The binder covered a surface running from the N-terminus of an ASCH domain-containing protein from Burkholderiales, across a loop rich in aromatic and acidic residues, to a recess lined by strands and helices. Every structure and binding outcome described here was predicted by computer, and none was measured.

Target sequence: MNIPSSVATFWGAFCAEVGEDCSARFFEAFHFDDNETDANALADLVLAGVKRATASLVWSFENAGGSPPKPGALSVVTYWDGKPACVIETLEVQVVPFQQVSIEFAAIEGEGDRSLEYWRRVHWAYFGRECARVGREPSQVMPVACERFSVIYRART

Starting binder, 94 residues: SNLSPEEAEREAEEALELIRELARTMNFLKLYLAVRRAGMSKRLQELLQKIMAGTFTEEDEKELLEVLRNMSREEIELFKRILRQAIASNRGRI

In silico complex, binder last:
């Protein structure tokens, strides 16, 4: 069971660049979405500075035995295959019912045409698949963690 | 209380399978850092680090299984909770 973790090497390089061990702030390594095409496209939108927020079901965190990240948490965004793209810092998290996600948040998330209509369609479909995965039923009041973040370190090419 | 030898073996084998599952993911670092944060044994931390570094041998696997067998009920329950959390941590961010 010898699989070198590029995330661990990337995290080490990040801490060395900052000049301190940031491991107390590490939250997770993750890819976006549930398929390769979208995971990679969204990682590239983050690197381009276009995607500056992310949304999750609170129930997805609870299924893993945890909670949404808190301000100051650090995560590694990866591509689908686990190749690290960047370190993001969580700036703010607001939990709201799905139907109350704002036009401003959809714009900051930066996906598609950045409209709330696009956001609702795509996230309803995605959260529906997440609900099925975690044994929940989708609803207009399902709790959405709306997270804003900044990129604080990028992979070298 | 401590585990019976039969329970200890069963728990250790289950934990080893969870480690193998997690090693196929991008999130093995989460396991290592949580184990370090919890102050679990140095020997466990060293073996997990070898997995991440790609230097983990069959002899290391035997040692890992021994470490797992020697955990108390409290320790193995904590370790398995950390493992399951790390395995499930694809989180659903979009």
């Amino acid at each position: 069971m010898n699989i070198p973790s590029s995330v661990a090497t990337f995290w080490g390089a990040f801490c060395a660049e900052v000049g301190e061990d940031c491991s107390a702030r590490f939250f997770e390594a993750f890819h976006f979405d549930d398929n390769e095409t979208d995971a990679n496209a969204l990682a590239d939108l983050v690197l381009a500075g276009v995607k500056r927020a992310t949304a999750s079901l609170v129930w997805s965190f609870e299924n893993a035995g945890g909670s949404p990240p808190k301000p100051g948490a650090l995560s590694v965004v990866t591509y689908w295959d686990g190749k690290p793209a960047c370190v993001i810092e969580t700036l703010e998290v607001q939990v709201v019912p799905f139907q109350q996600v704002s036009i401003e948040f959809a714009a900051i998330e930066g996906e598609g045409d950045r409209s709330l209509e696009y956001w609702r369609r795509v996230h309803w479909a995605y959260f529906g698949r997440e609900c099925a995965r975690v044994g929940r039923e989708p609803s207009q009041v399902m709790p959405v963690a709306c997270e804003r973040f900044s990129v604080i370190y990028r992979a070298r090419t | 209380s401590n585990l019976s030898p039969e329970e200890a073996e069963r728990e250790a084998e289950e934990a080893l399978e969870l480690i193998r599952e997690l090693a196929r993911t991008m999130n093995f670092l989460k396991l290592y850092l949580a184990v370090r944060r919890a102050g679990m044994s140095k020997r466990l931390q060293e073996l997990l680090q070898k997995i991440m570094a790609g230097t983990f041998t069959e002899e290391d696997e035997k040692e890992l299984l021994e470490v797992l067998r020697n955990m108390s009920r409290e320790e193995i329950e904590l370790f398995k909770r950390i493992l399951r959390q790390a395995i499930a941590s694809n989180r659903g961010r979009i």

The helical minibinder initially gathered nonpolar side chains around target Met1, laid its second helix against target Phe26, and extended its C-terminal tail toward target Ala55 and Tyr126. At each step, a script made replacements in the baseline, the best binder so far.

In step 1, Ile51→Leu/Gly92→Asp was predicted to diminish binding sharply. Ile51, in helix 3, had touched target Met1, and the backbone of Gly92, in the tail, had hydrogen-bonded to target Tyr126. The variant had no reliable pose and was dropped. A charged side chain may have fitted poorly where glycine had been.

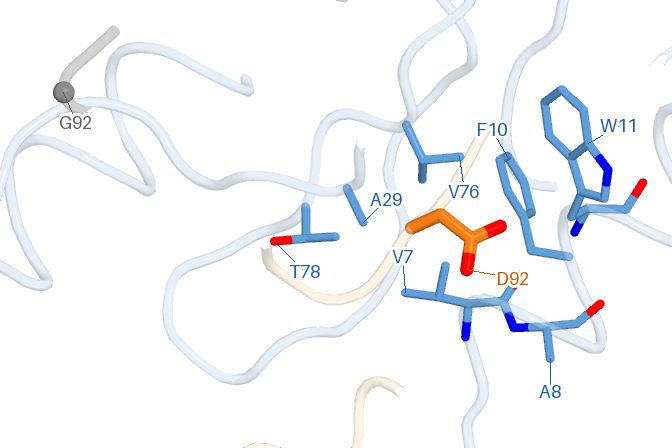
Gly92→Asp overlaid on the baseline pose, with target Trp11, Ala29 and Val76; in close-ups, old side chains are gray, new ones orange and target residues blue. Throughout, dashed lines are the polar contacts of just the one model drawn; some don't hold up in repeat predictions, and the text doesn't count them.

Step 2, Arg37→Tyr/Arg91→Ile, was predicted to diminish binding and was rejected. Ile91 found a nonpolar partner in target Phe61, but Tyr37, in helix 2, lost arginine's hydrogen bond to the backbone of target Ser23. Backbone bonds from binder Thr55 and Phe56 to target Asn2 also disappeared.

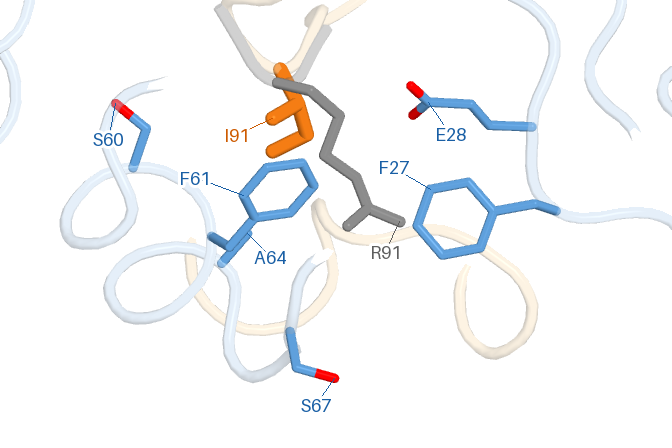
Arg91→Ile, with target Phe27, Glu28 and Phe61.

With Ile82→Leu/Gln85→Ile in step 3, binding was predicted to get a boost, and this became the baseline. Both positions lay in helix 5: residue 82 had no stable target contact in either form, and residue 85 only grazed target Ala64. The contacts did not explain the gain.

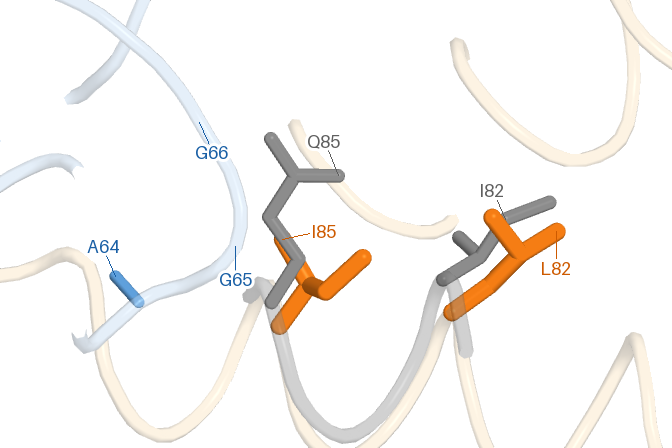
Gln85→Ile and Ile82→Leu, with target Ala64, Gly65 and Gly66.

Phe56→Asn/Arg91→Lys/Gly92→Ala, in step 4, was predicted to diminish binding greatly. Phe56, in a binder loop, had rested on target Met1, Arg91 had formed a salt bridge with target Glu130, and the Gly92 backbone had bonded to target Ser56. Losing the aromatic ring may have mattered, but the discarded variant had no dependable pose to examine.

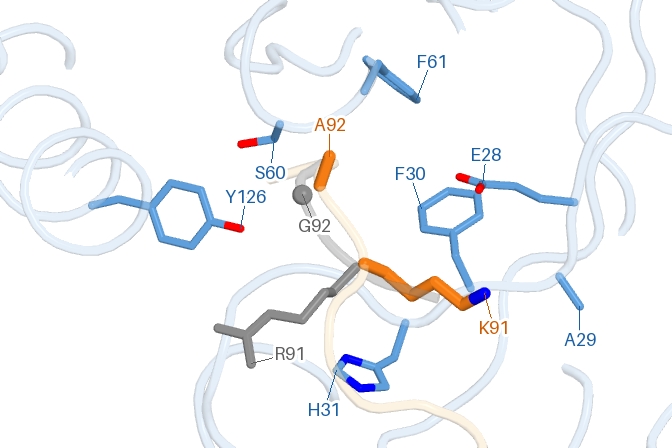
Gly92→Ala and Arg91→Lys, with target Glu28, Phe61 and Tyr126.

Step 5 paired Ile19→Thr/Gly92→Ala, which was predicted to diminish binding, so the baseline stood. The smaller, polar Thr19 in helix 1 kept little of isoleucine's contact with target Met1. Ala92 retained the bond to target Ser56 and reached target Phe61, but neighboring binder Arg91 lost its salt bridge. Either change could have been costly.

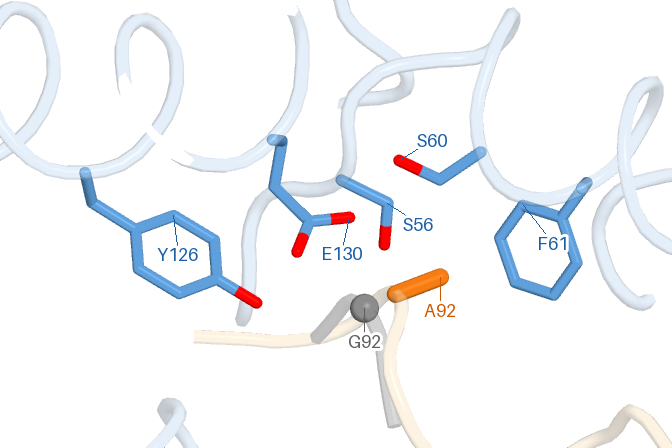
Gly92→Ala, with target Ser56, Phe61 and Glu130.

For Met26→Tyr/Met52→Tyr/Phe56→Gln in step 6, the prediction was greatly diminished binding. Binder Met26 had nestled against target Ala29, Phe30, His31 and Thr78, and Met52 against target Ala8. Rigid rings may not have fitted where flexible methionines had, and glutamine was a polar substitute beside target Met1. No credible pose emerged, and nothing was kept.

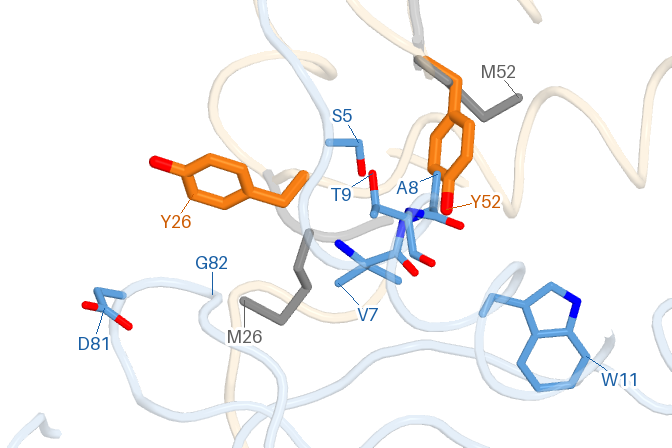
Met26→Tyr and Met52→Tyr overlaid on the baseline pose, with target Val7, Ala8 and Trp11.

In step 7, Met52→His/Arg93→Val/Ile94→Phe was predicted to diminish binding severely and was set aside. Arg93 had made salt bridges with target Glu28 and Glu147, while Ile94 sat among target Ala55, His123, Tyr126 and Phe127. Valine could not pair with those acids, and phenylalanine may have crowded the recess, though the pose was too uncertain to tell.

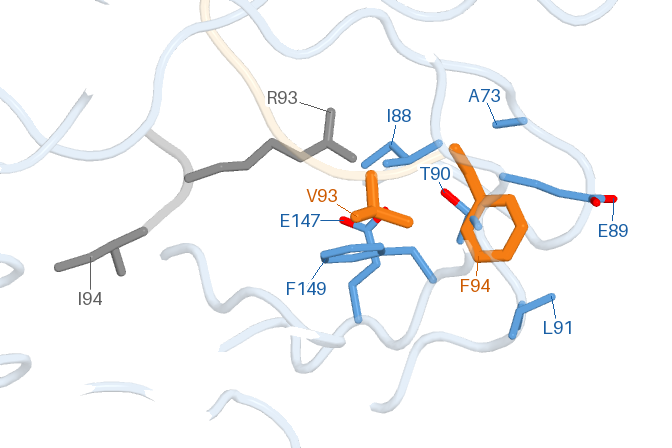
Ile94→Phe and Arg93→Val overlaid on the baseline pose, with target Ile88 and Glu147.

Binding was also predicted to diminish steeply with step 8, Arg37→Ile/Met52→Leu/Arg93→His, which was not retained. Arg37 had only brushed target Ser23 in this baseline, and leucine kept position 52 nonpolar. The shorter, mostly neutral histidine, a poor match for two target glutamates, was therefore a plausible cause, although no trustworthy pose was found.

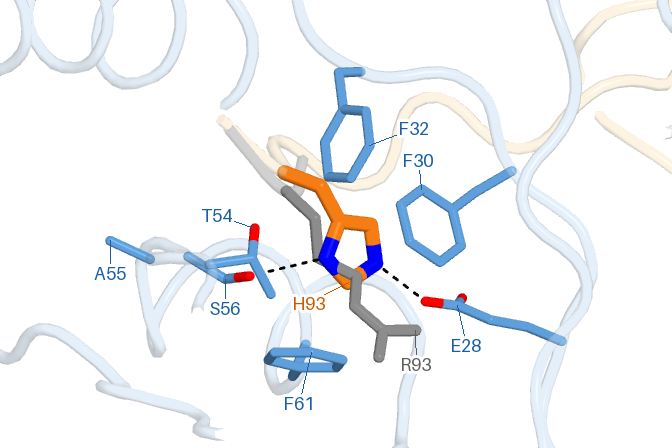
Arg93→His, with target Glu28, Phe30 and Phe61.

Step 9, Gly92→Lys/Arg93→Leu/Ile94→Asn, was predicted to diminish binding drastically and was discarded. It moved the tail's positive charge off the position that paired with the target glutamates and put an amide where isoleucine had met aromatic rings. The variant could not be placed reliably on the target.

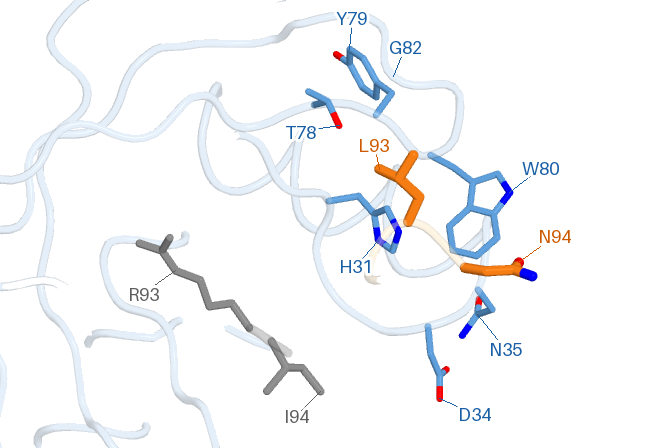
Arg93→Leu and Ile94→Asn overlaid on the baseline pose, with target His31, Asp34 and Trp80.

Leu33→Phe/Ile85→Gln/Arg93→Ser followed in step 10 and was predicted to diminish binding, leaving the baseline unchanged. Phe33, in helix 2, lost leucine's contact with target Phe26, and Gln85 remained peripheral. Ser93 kept the backbone bond to target Asp33 and bonded to target Ser56, but gave up both salt bridges. The tail could evidently dock without arginine, though perhaps less favorably.

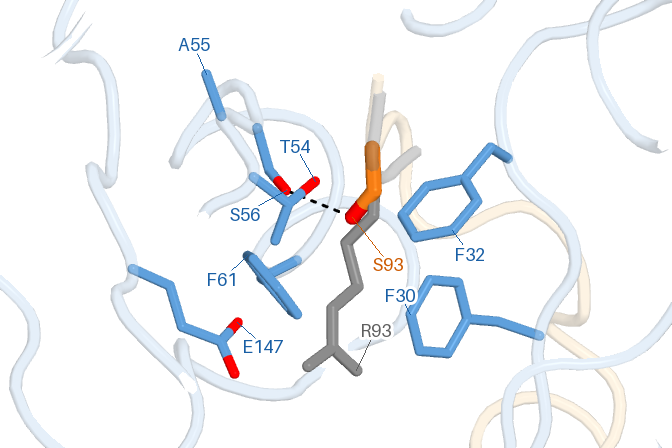
Arg93→Ser, with target Phe30, Ser56 and Glu147.

In step 11, Pro5→Glu/Arg20→Lys/Leu83→Ala was predicted to boost binding and was carried forward. Positions 5 and 83 had no lasting target contact, and Lys20 lay against target Met1 as arginine had. Elsewhere, binder Ala23 regained target Met1, and binder Met26 reached target Trp11 and Phe26, suggesting an indirect improvement in nonpolar packing.

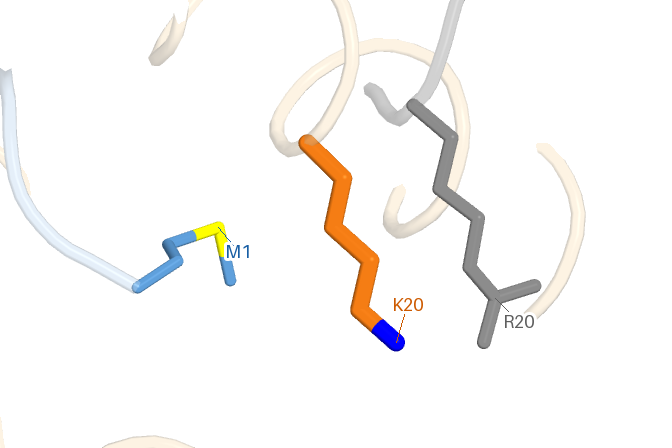
Arg20→Lys, with target Met1.

Thr25→Gln/Phe56→Trp/Asn90→Ala, in step 12, was predicted to diminish binding substantially and was rejected. None of the new residues held a target contact. Phe56 had engaged target Met1 and Asn2, the Asn90 backbone had bonded to target His31, and Thr25 had skimmed target Ile3. Binder Met26 also lost nonpolar contacts. An aromatic ring alone apparently did not suffice at position 56.

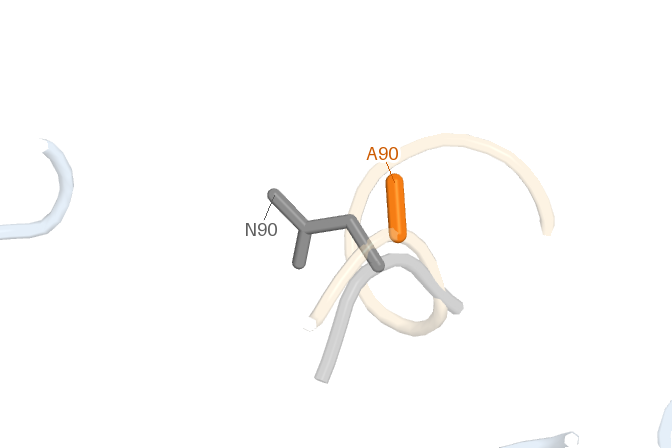
Asn90→Ala, with the previous binder overlaid on the new pose and no target residue drawn.

Step 13 introduced Lys30→His/Leu33→Phe/Ser89→Asn, predicted to diminish binding strongly, and the baseline stayed. His30, in helix 2, still touched target Glu28 but lacked lysine's salt bridge, a possible cause. Phe33 this time preserved leucine's contacts, while Asn89 traded target Glu28 for a faint touch on target His31. Binder Asn27 lost its bond to the backbone of target Ala29.

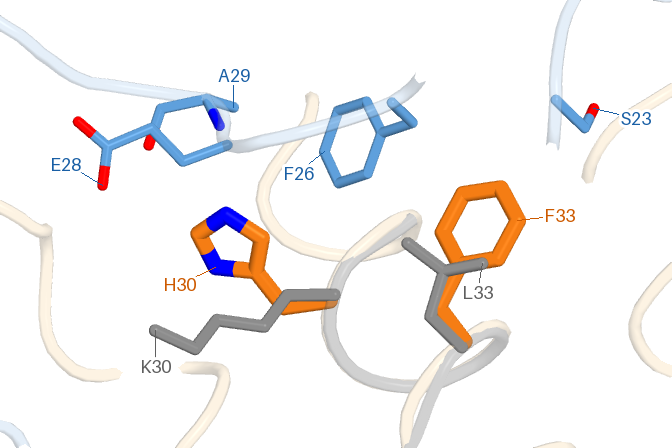
Lys30→His and Leu33→Phe, with the previous binder overlaid on the new pose, near target Ser23, Phe26 and Glu28.

With Leu16→Pro/Asn27→Gln/Arg91→Tyr in step 14, predicted binding diminished sharply, and the variant was dropped. Proline may have disrupted helix 1, the longer Gln27 may have misplaced the amide that bonded to target Ala29, and Tyr91 could not form a salt bridge with target Glu130. Without a reliable pose, these remained conjectures.

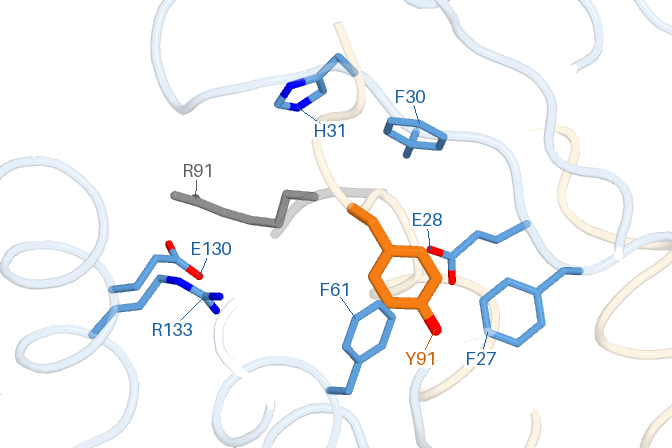
Arg91→Tyr overlaid on the baseline pose, with target Phe61, Glu130 and Arg133.

In step 15, Lys20→Arg/Met26→Ile/Ile85→Gln was predicted to boost binding and became the baseline, undoing two earlier replacements. Arg20 had no stable contact here, and Gln85 lay against target Ala64 and Gly65. The branched Ile26 left target Trp11 and Phe26, settling on target Ala29, Phe30 and Gly82. Binder Arg36 gained a salt bridge with target Asp21 as Lys30 lost its own, so no single cause stood out.

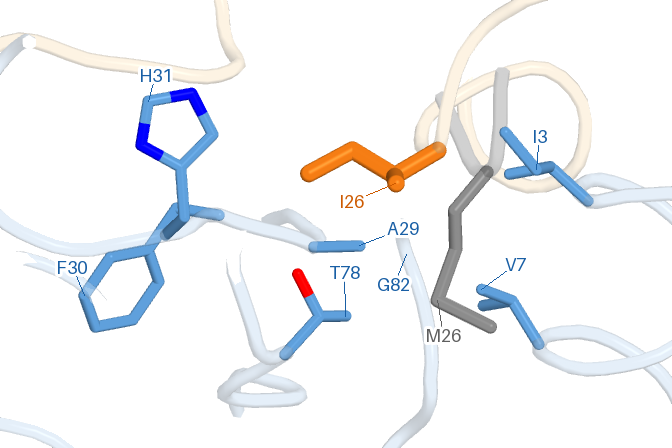
Met26→Ile, with the previous binder overlaid on the new pose, near target Ala29, Phe30 and Gly82.

Step 16, Leu22→Val/Ala53→Val/Asn90→Ser, was predicted to boost binding and was adopted. Val22 made no stable contact and Val53 just reached target Pro4, but Ser90 formed a backbone bond to target His31, which Asn90 had only grazed in the preceding baseline. Binder Lys30 recovered its salt bridge, and Arg37 bonded to the backbone of target Ala24 and Phe26. These polar contacts may have contributed together.

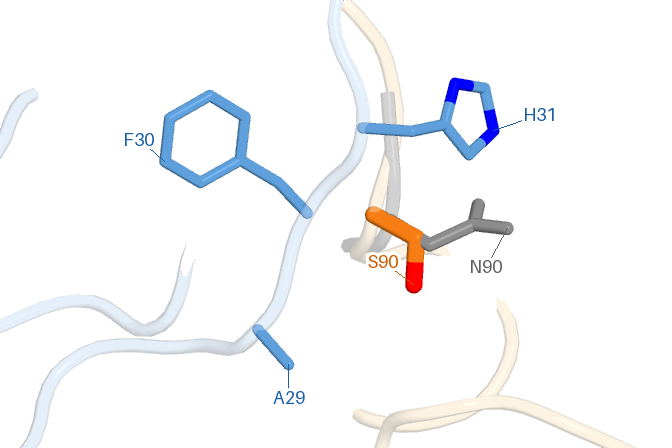
Asn90→Ser, with target Ala29, Phe30 and His31.

Arg20→Thr/Ser90→Asn/Ile94→Thr, in step 17, was predicted to diminish binding and was not kept. Thr20 and binder Ile19 largely lost hold of target Met1, and Asn90 lacked the bond to target His31. Thr94 preserved the terminal backbone bonds and added hydrogen bonds to target Glu109 and His123, but lost contact with target Asp33 and Phe127. The new bonds apparently did not offset the combined losses.

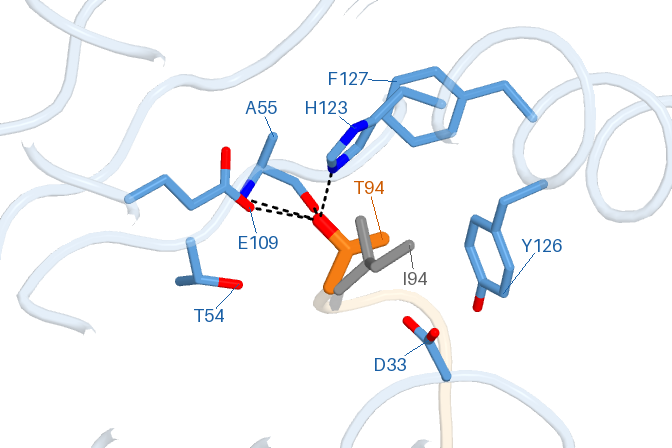
Ile94→Thr, with target Glu109, His123 and Phe127.

The step 16 design was the best overall and was predicted to bind far better than the start, with a confidently modelled interface. It carried Pro5→Glu/Leu22→Val/Met26→Ile/Ala53→Val/Ile82→Leu/Leu83→Ala/Asn90→Ser.

Final binder: SNLSEEEAEREAEEALELIREVARTINFLKLYLAVRRAGMSKRLQELLQKIMVGTFTEEDEKELLEVLRNMSREEIELFKRLARQAIASSRGRI

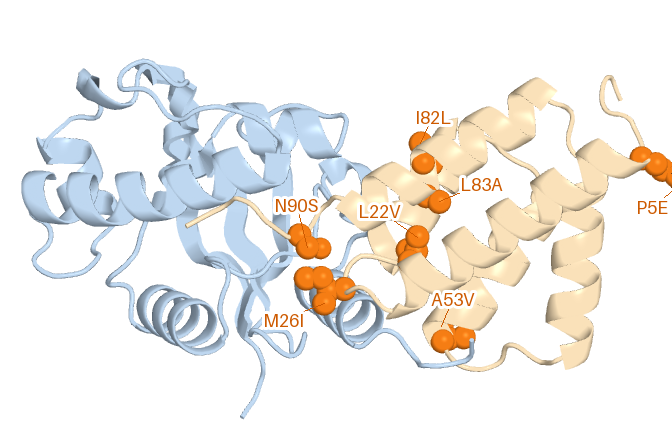
The final complex, with the target pale blue, the binder pale orange and side chains that differ from the start as orange spheres.

Because replacements always came in groups, individual preferences remained inferences. The predictions favored a binder tail of Gly92, a long cationic Arg93 between target Glu28 and Glu147, and an aliphatic Ile94 among target His123, Tyr126 and Phe127, preceded by a small Ser90 whose backbone met target His31. Around target Met1, they favored nonpolar binder Ile19, Ile51 and Phe56, with Met52 against target Ala8. Along the target's aromatic loop, they favored aliphatic binder Ile26, Leu29 and Leu33, Asn27 and Arg37 for hydrogen bonds to the target backbone, and cationic Lys30 and Arg36 facing target Glu28 and Asp21.

The predictions disfavored designs that added a side chain at binder position 92, removed positive charge at 30, 37, 91 or 93, made 19 or 94 polar, replaced Met52 or Phe56, or put proline in the middle of helix 1. The predicted gains all left the last four residues intact and came mostly with modest changes at or beyond the rim of the interface.